Designing a minibinder against a bacterial protein-tyrosine kinase

This site on a bacterial non-specific protein-tyrosine kinase poses a mixed chemical problem. A strand offers backbone groups for hydrogen bonding, while the helices and loops around it intersperse hydrophobic side chains with charged ones. A 73-residue minibinder meets this surface mainly with its first helix and third strand. All structures and outcomes here are computed, with each verdict resting on a predicted interface rather than on a measurement.

Target sequence: MQWLRRIMGNGEERCGCENPAMKFSQPGCSGPVYSRTKVVPVSSGALSKNRVVMDEDNQVAEQFKILRTMLFNRTRPKGWTTVQITGFDPGEGKSLVAANLAISLARDSRQTTLLVDLDFRNPTLHNLLDLGPETPGLISYFAGEKGLEEILINPGIDKLTVLPAGGRTLQAPELMGSPKMEALVRELKERYKDRYIIFDTPPMNAFPDALVFSEYVDSIILVARAGHTLRTSVENTVNLVPREKVLGMVFNGVKSKDLLGEYKGKAN

Starting binder: SEEELRRAVEEFIELGLVFAIKMTRGGTILKIEITLTVNSSNSASVIIDIEYISKDTGEEKILTFPIMVLPLN

Computed backbone of the complex, before any changes:
Amino acid sequence: MQWLRRIMGNGEERCGCENPAMKFSQPGCSGPVYSRTKVVPVSSGALSKNRVVMDEDNQVAEQFKILRTMLFNRTRPKGWTTVQITGFDPGEGKSLVAANLAISLARDSRQTTLLVDLDFRNPTLHNLLDLGPETPGLISYFAGEKGLEEILINPGIDKLTVLPAGGRTLQAPELMGSPKMEALVRELKERYKDRYIIFDTPPMNAFPDALVFSEYVDSIILVARAGHTLRTSVENTVNLVPREKVLGMVFNGVKSKDLLGEYKGKAN
Amino acid sequence: SEEELRRAVEEFIELGLVFAIKMTRGGTILKIEITLTVNSSNSASVIIDIEYISKDTGEEKILTFPIMVLPLN
């Protein structure tokens, strides 16, 4: 209760509201070259149905603009451009947070963004972006069957490119911690110095995948879910993660109806 | 209502505070400040600032741990 009374009044600045990066200090030196990248336009109706917000006037989009601002404030002074999205347990909405953040980043006037699906156990980004179940992806790249240029996709959203998972594998932790993965992350970061790269990864407590991958990124955002994420899961995760990389937490899943307590389903 | 948002925010501030305190890895806590900004009826931003003495180095440090509350889809 006392922590709620620490609001310094209406004039309190949020992180990043006055970030110099938000003043569009530099146009990107180069955006992705979309003539080389396959464009798979997705309908706004399909994205809306999957809760991926295209409309900048939407209240959810406004909240992701705030998250974007906080991200810029915490990463740009350090030159950090790689962000791992993970959670504590399955079902926390991490992939949805990753997709909406990536879209919000791409909608910033000077920011290009790459969204990478590294949940090889339960890939969801192809569904969220309505790309189709047979969309080739990183599985084919790591098998040596396709180059990156063959699997990069523009979903019809300016300044956004996507690397889908392209399938599932039981060898996800070996792949996530491999030298080829490290080299891929380094190449993606170095090729486009101002591009943000958002990695959607499995939750920390289910499998070692996200932990082994965390060595290769600059920063981590942890997603928790209202009424779902357990305290013990939070305690376990803090003992595992490289704390210096943790930017903060997104607490997902608060609804006005849930706040009244009358509309939560038992099957959450 | 905004009061019911505050009750829900209480739950996730507790989870974030547990995480943030453990990030000090046994440090001696000197001060905790929590700043809450309510953005809408179902969205808030919280900043947890922990001033502590590092167990490993003996140095005073400040940990800033932001939490963002987002609606369900």
């Amino acid at each position: 209760m006392q922590w709620l009374r620490r609001i310094m009044g209406n004039g309190e600045e949020r992180c990043g509201c006055e970030n110099p990066a938000m003043k569009f200090s530099q146009p990107g030196c180069s955006g992705p070259v979309y003539s080389r990248t396959k464009v798979v336009p997705v309908s706004s109706g399909a994205l809306s149905k999957n809760r991926v917000v295209m409309d900048e006037d939407n209240q959810v989009a406004e909240q992701f603009k705030i998250l974007r601002t906080m991200l810029f404030n915490r990463t740009r002074p350090k030159g950090w451009t790689t962000v791992q999205i993970t959670g504590f347990d399955p079902g926390e909405g991490k992939s949805l947070v990753a997709a909406n953040l990536a879209i919000s980043l791409a909608r910033d006037s000077r920011q290009t963004t790459l969204l990478v699906d590294l949940d090889f156990r339960n890939p969801t980004l192809h569904n969220l972006l309505d790309l189709g179940p047979e969309t080739p992806g990183l599985i084919s790249y790591f098998a040596g069957e396709k180059g990156l240029e063959e699997i990069l996709i523009n979903p019809g959203i300016d300044k956004l490119t996507v690397l889908p998972a392209g399938g599932r594998t039981l060898q996800a932790p070996e792949l996530m911690g491999s030298p080829k993965m490290e080299a891929l992350v380094r190449e993606l970061k170095e090729r486009y110095k101002d591009r943000y790269i958002i990695f959607d990864t499995p939750p920390m407590n289910a499998f070692p995948d996200a932990l082994v991958f965390s060595e290769y990124v600059d920063s981590i955002i942890l997603v928790a879910r209202a009424g779902h994420t357990l305290r013990t899961s939070v305690e376990n995760t803090v003992n595992l993660v490289p704390r210096e990389k943790v930017l903060g937490m997104v607490f997902n899943g608060v609804k006005s109806k849930d706040l009244l307590g009358e509309y939560k389903g038992k099957a959450n | 209502s905004e009061e019911e948002l505050r009750r829900a925010v209480e739950e996730f501030i507790e989870l974030g505070l547990v995480f943030a305190i453990k990030m000090t890895r046994g440090g001696t806590i000197l001060k905790i400040e929590i700043t809450l900004t309510v953005n809408s009826s179902n969205s808030a931003s919280v900043i947890i600032d922990i001033e502590y003495i590092s167990k490993d180095t003996g140095e005073e440090k400040i940990l800033t741990f932001p939490i963002m509350v987002l609606p369900l889809n």

Each mutant is made from the running best and compared with it, and its replacements are carried forward only if it ranks better.

Q: What do N39H and F65L do together? Binder Asn39, in the first strand, touches target Ile66, and binder Phe65, in the third, lies against target Gly248 and Met249.

A: The modelled interface improves, and both replacements are kept. His39 and Leu65 have the same partners as before, while binder Met23 gains contact with target Val246 and binder Asn42 with target Ser256. The smaller leucine may let the binder settle differently, but neither replacement can be credited alone.

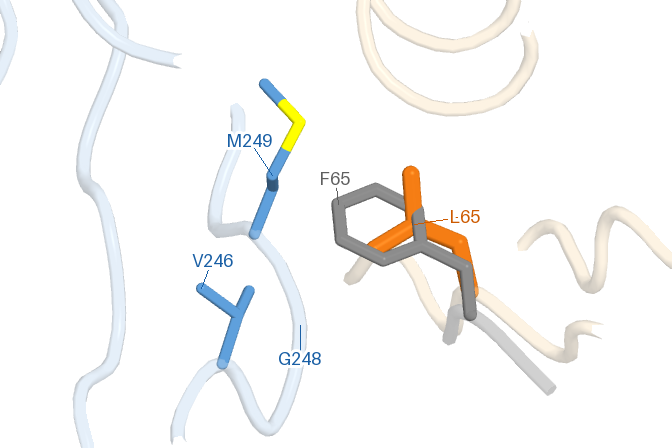
F65L beside target Val246, Gly248 and Met249, with the old side chain gray, the new one orange and target residues blue. Each close-up shows one of several predicted models, with close polar atoms joined by dashes; the text goes by what most predictions agree on, which may be fewer bonds.

Q: How does the binder fare with A8L and P71N? Its Ala8, in the helix, has no steady target contact, and its Pro71, in the loop after the third strand, rests against target Gln63.

A: The pair is predicted to stabilize the complex and joins the running best. The pose shifts: Leu8 reaches target Gly253, and Asn71 makes backbone hydrogen bonds with target Gln63 and Gly253. Binder Leu72 also gains a backbone hydrogen bond to target Arg51. Leucine's longer reach and the backbone NH freed by removing proline may both contribute.

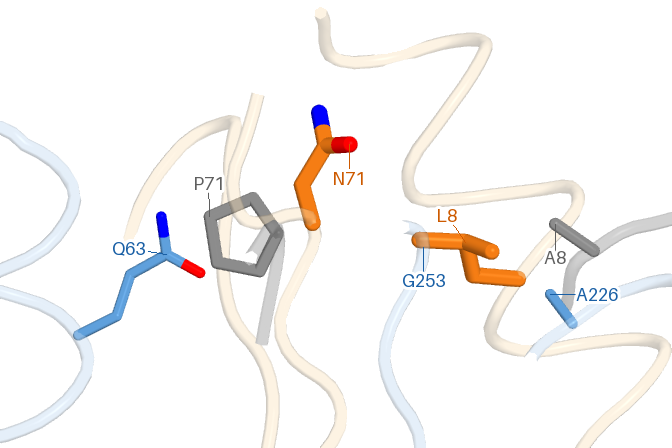
P71N and A8L near target Gln63, Ala226 and Gly253, with the old binder laid onto the new pose.

Q: What comes of L70F? Binder Leu70, in the third strand, sits among target Gln63, Phe64 and Val250, and its backbone pairs with target Phe251 and Gly253.

A: The mutant ranks about the same, so leucine stays. Phe70 retains these interactions and adds target Leu67. There seems to be room for a ring here, but little reward for it.

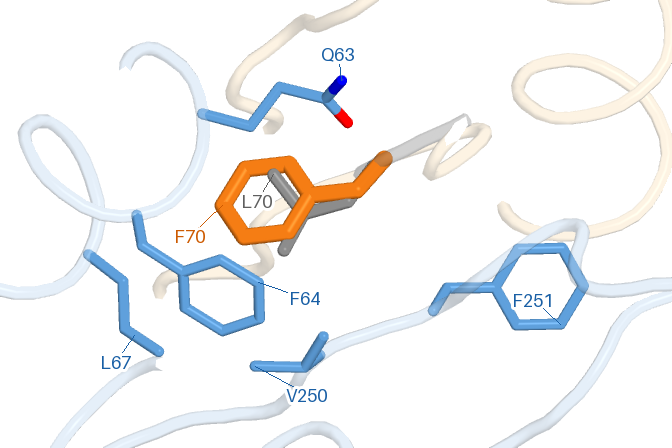
L70F among target Gln63, Phe64, Leu67, Val250 and Phe251.

Q: And T37N, in the binder's first strand, where Thr37 makes no steady contact with the target?

A: The ranking hardly moves. Asn37 finds no lasting partner either, which probably explains why this polar exchange matters so little.

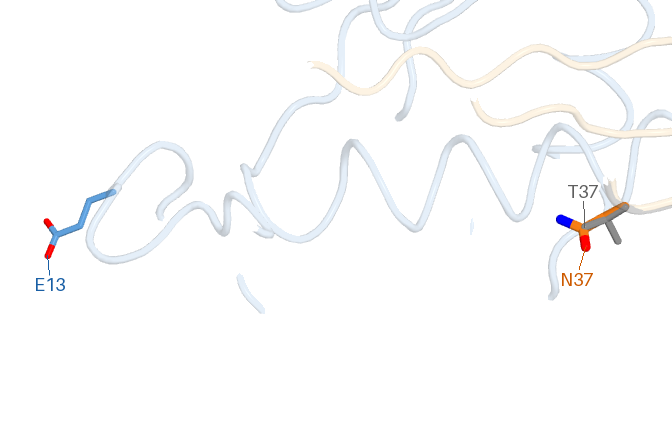
T37N shown with target Glu13.

Q: What happens with F12A? Binder Phe12 projects from the helix against target Phe251.

A: This mutant is predicted to bind more tightly and becomes the running best. Ala12 still touches target Phe251, and now binder Leu8 and Glu11 do too, while binder Val18 reaches target Val234. Removing the bulky ring plausibly lets the helix seat itself around the target's own ring.

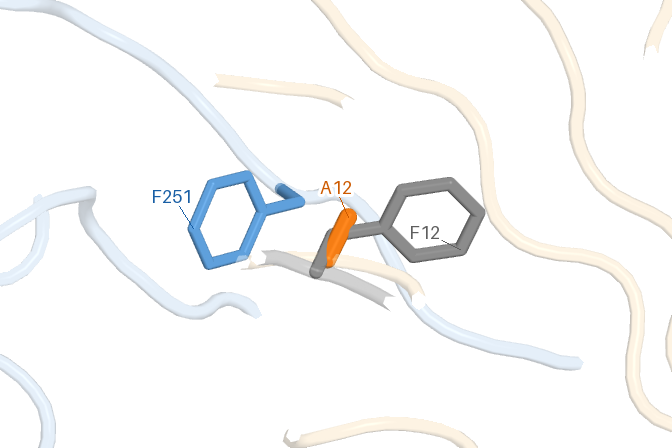
F12A facing target Phe251.

Q: What is the effect of E14Q with T37L? In the running best, neither Glu14 in the helix nor Thr37 in the first strand has a steady target partner.

A: The modelled interface is about as good as before, and neither replacement is kept. Gln14 and Leu37 also lack consistent contacts, so removing a charge or adding hydrophobic surface here probably has little to act on.

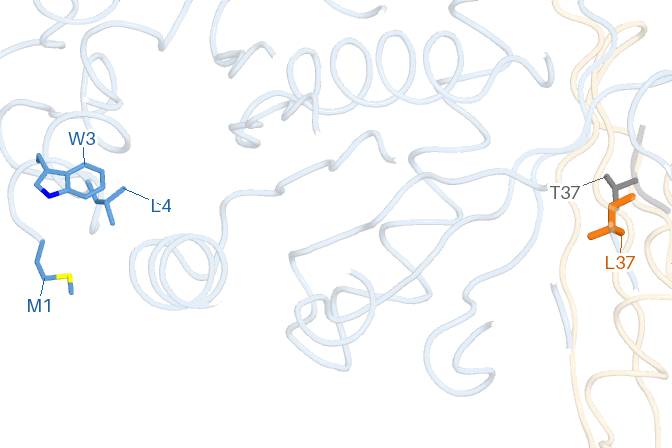
T37L shown with target Met1, Trp3 and Leu4.

Q: How does F19Y compare? Binder Phe19 reaches from the helix into a hydrophobic pocket of target Phe88, Leu222, Val234, Val238, Val246 and Met249.

A: It scores about level with the running best, which keeps phenylalanine. Tyr19 occupies the same pocket, gaining target Thr237 and losing Val246. The shared aromatic ring probably does the work, with the hydroxyl merely tolerated.

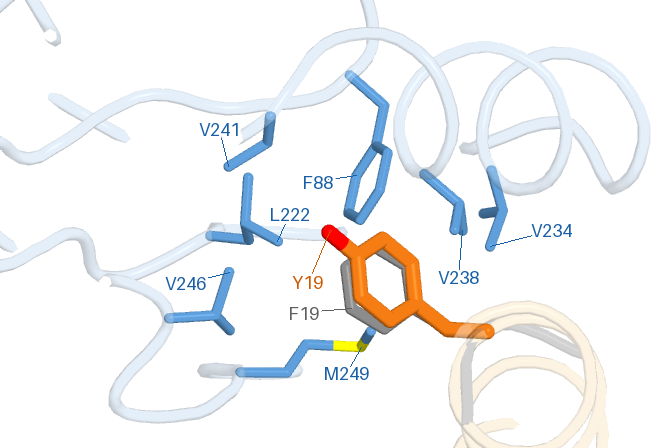
F19Y among target Phe88, Leu222, Val234, Val238, Val246 and Met249.

Q: What about L70A with N71L? Binder Leu70 contacts target Gln63, Phe64 and Val250, and neighbouring Asn71 makes a backbone hydrogen bond to that glutamine.

A: Predicted binding is essentially unchanged, and the running best stands. Ala70 loses target Phe64 and Val250 but preserves the backbone pairing, and Leu71 keeps the bond to target Gln63. This stretch may depend more on its main chain than on its side chains.

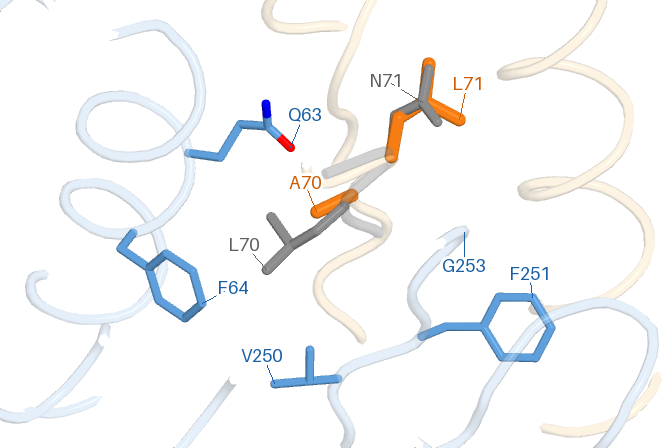
L70A and N71L beside target Gln63, Phe64, Val250, Phe251 and Gly253.

Q: Where do M23E and L65D leave the design? Binder Met23, late in the helix, touches target Arg243, and binder Leu65, in the third strand, touches target Gly248.

A: It ranks roughly where it did, so both are set aside. Glu23 lies against target Arg243 without forming a salt bridge, and Asp65 has no steady contact. Both positions may be exposed enough for water to accommodate a charge, although opposing effects could also cancel.

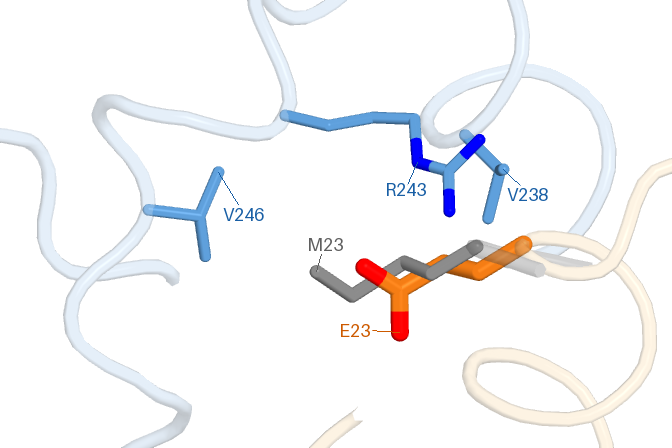
M23E near target Val238, Arg243 and Val246.

Q: What follows from L15V? Binder Leu15, in the helix, leans on target Thr229 and Arg231.

A: The mutant scores neither clearly above nor below the running best, and leucine remains. Val15 instead meets target Val234, Met249 and Phe251, while binder Leu8 loses its contact with that phenylalanine. This looks like an even trade of packing partners.

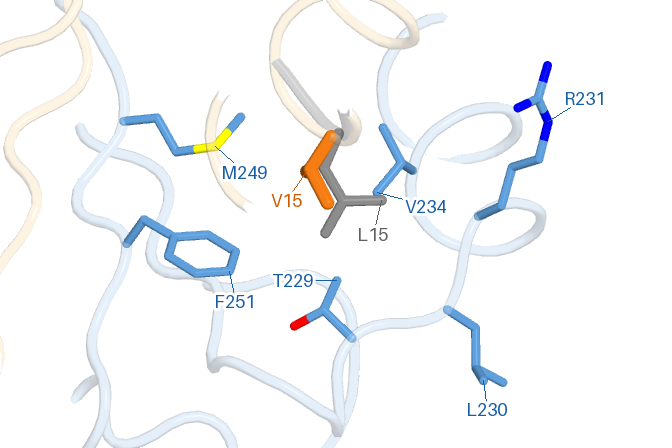
L15V among target Thr229, Arg231, Val234, Met249 and Phe251.

Q: How do R25Q and L70I perform? Binder Arg25, in a loop, brings its positive charge up against target Arg243, while binder Leu70 meets target Gln63, Phe64 and Val250.

A: The predicted stability of the complex is much the same, and neither is carried forward. Gln25 hydrogen-bonds to target Arg243, and Ile70 keeps leucine's partners and adds target Asn252. Exchanging repulsion for a hydrogen bond looks favorable, so the contacts do not readily explain the tie.

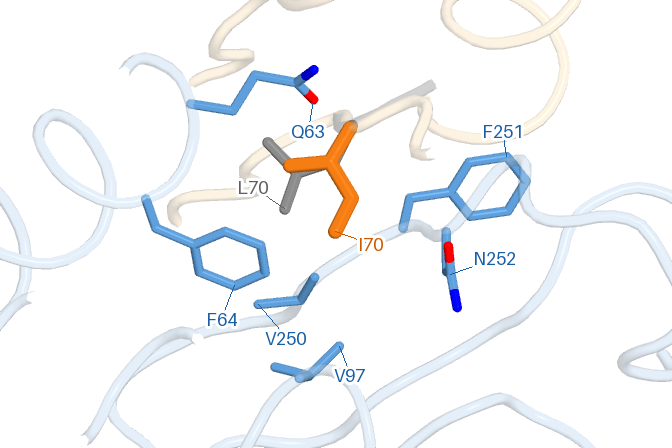
L70I beside target Gln63, Phe64, Val250, Phe251 and Asn252.

Q: What do L15F and M23V do in the binder's helix? Leu15 borders target Thr229 and Arg231, and binder Met23 borders target Arg243.

A: Together they are predicted to destabilize the complex, and both are dropped. Phe15 adds target Leu230, Val234 and Phe251, and Val23 gains a backbone hydrogen bond to target Arg243. However, binder Leu8 loses target Phe251 and binder Val18 loses target Val234, contacts that arrived with F12A. The ring may disturb the seating of the helix, though valine, a poorer helix former than methionine, could share the blame.

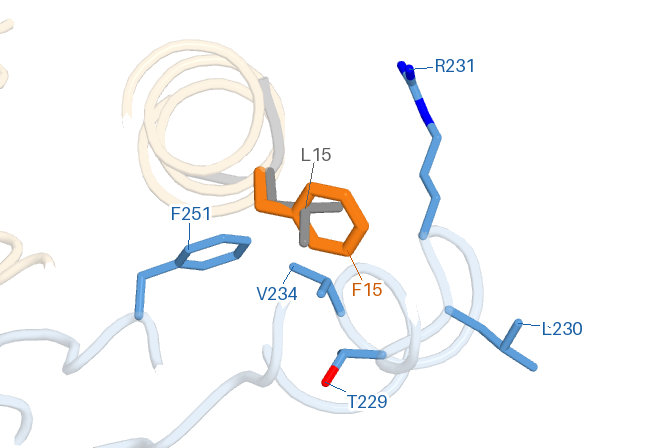
L15F among target Thr229, Leu230, Arg231, Val234 and Phe251.

Q: How does M68Y rank? Binder Met68, in the third strand, lies against target Ile66 and Leu67 and pairs its backbone with target Met249 and Phe251.

A: It comes out about even, so methionine stays. Tyr68 trades target Ile66 for target Met70 and holds the other interactions. The intact strand pairing probably makes the exchange easy to absorb.

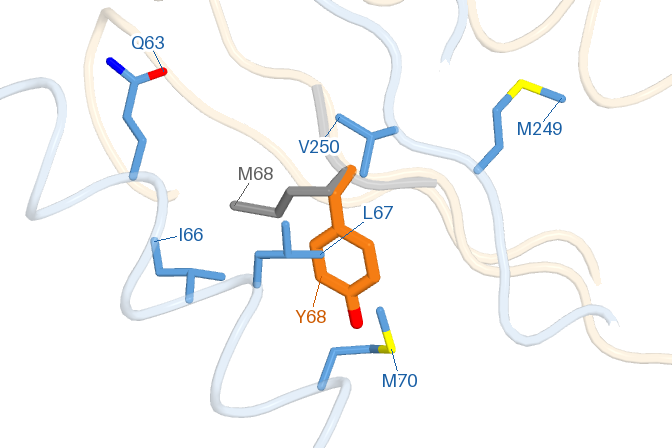
M68Y near target Ile66, Leu67, Met70 and Met249.

Q: What results from R25A with P66L? Binder Arg25 adjoins target Arg243, and binder Pro66, in the third strand, touches target Arg74 and bonds to the backbone of target Met249.

A: The modelled interface holds steady, and the running best is retained. Ala25 only grazes target Arg243, while Leu66 keeps proline's interactions and adds target Met70. Removing the like charge again brings no evident gain, suggesting that the repulsion costs little, though neither mutant tests it alone.

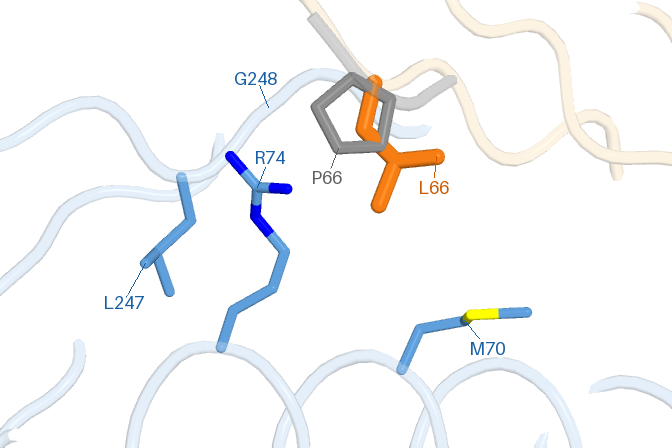
P66L beside target Met70, Arg74, Leu247 and Gly248.

Q: And L8D, where binder Leu8 extends from the helix to target Phe251 and Gly253?

A: The two designs rank alike, so leucine is kept. Asp8 still touches target Phe251, gives up Gly253 and forms a salt bridge with target Lys255. The charge pair may compensate for the lost hydrophobic contact.

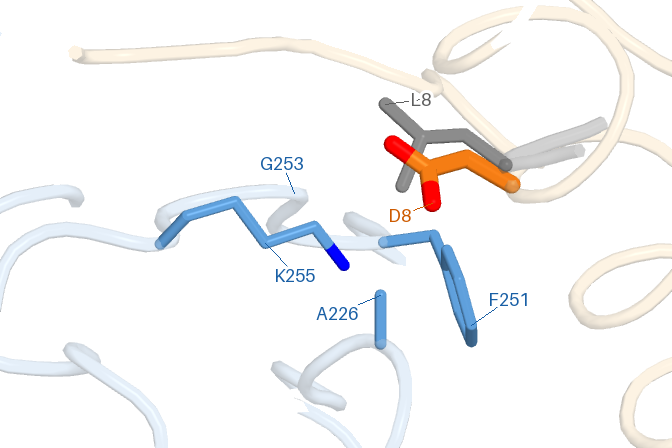
L8D near target Ala226, Phe251, Gly253 and Lys255.

Q: What does I67W do? Binder Ile67, in the third strand, rests on target Met249.

A: The mutant is predicted to bind more weakly, and isoleucine stays. Trp67 reaches target Ala224 and Phe251 as well as Met249, while binder Leu65 moves from target Gly248 to Met249. The added contacts do not themselves explain the decline, but the large ring may crowd the paired strands.

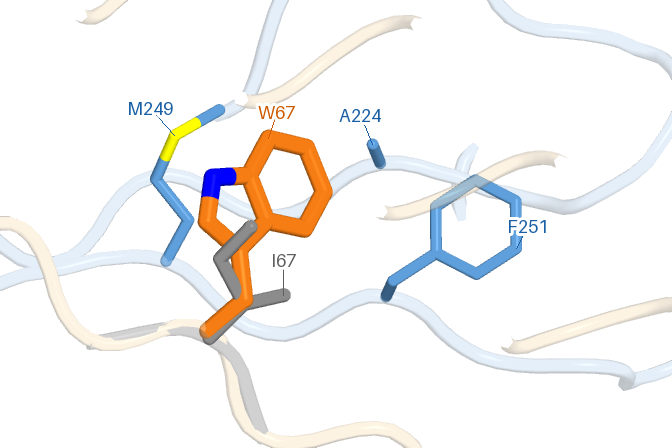
I67W beside target Ala224, Met249 and Phe251.

The best design overall carries A8L, F12A, N39H, F65L and P71N. It ranks far better than the start, and its interface is predicted with confidence.

Final binder: SEEELRRLVEEAIELGLVFAIKMTRGGTILKIEITLTVHSSNSASVIIDIEYISKDTGEEKILTLPIMVLNLN

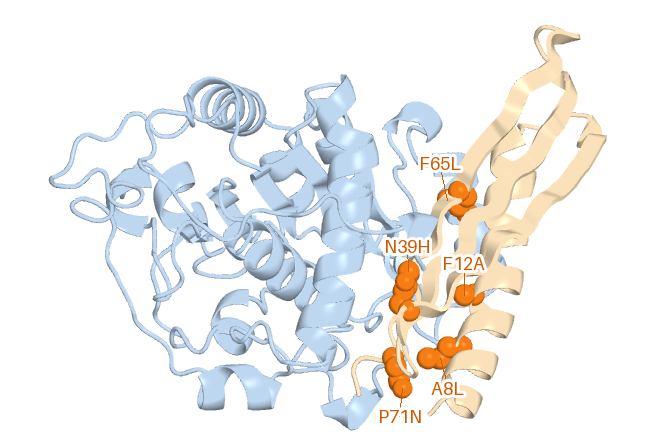
The whole final complex, with the target pale blue, the binder pale orange and the side chains that differ from the start as orange spheres.

The predictions favor a binder that pairs a strand with the target and seats a helix alongside it. Binder Pro66, Met68 and Leu70 supply backbone hydrogen bonds to target Met249, Phe251 and Gly253, and their side chains can vary while that pairing survives. Binder Asn71 and Leu72 extend the backbone bonding to target Gln63 and Arg51. On the helix, the favored arrangement is an aromatic ring at position 19 for the hydrophobic pocket, a small residue at 12 opposite target Phe251, and a modest aliphatic one at 15. Position 8 accepts either leucine or an aspartate that reaches target Lys255. Binder His39 with Leu65, and Leu8 with Asn71, are supported only as pairs.

The predictions disfavor large rings where the binder faces target Met249 and Phe251: phenylalanine at binder position 12, tryptophan at 67 and possibly phenylalanine at 15. The replacements tried at binder positions 14, 25 and 37 bring no evident gain. At this site, side chains that let the helix and strand settle appear to matter more than side chains that touch more of the target.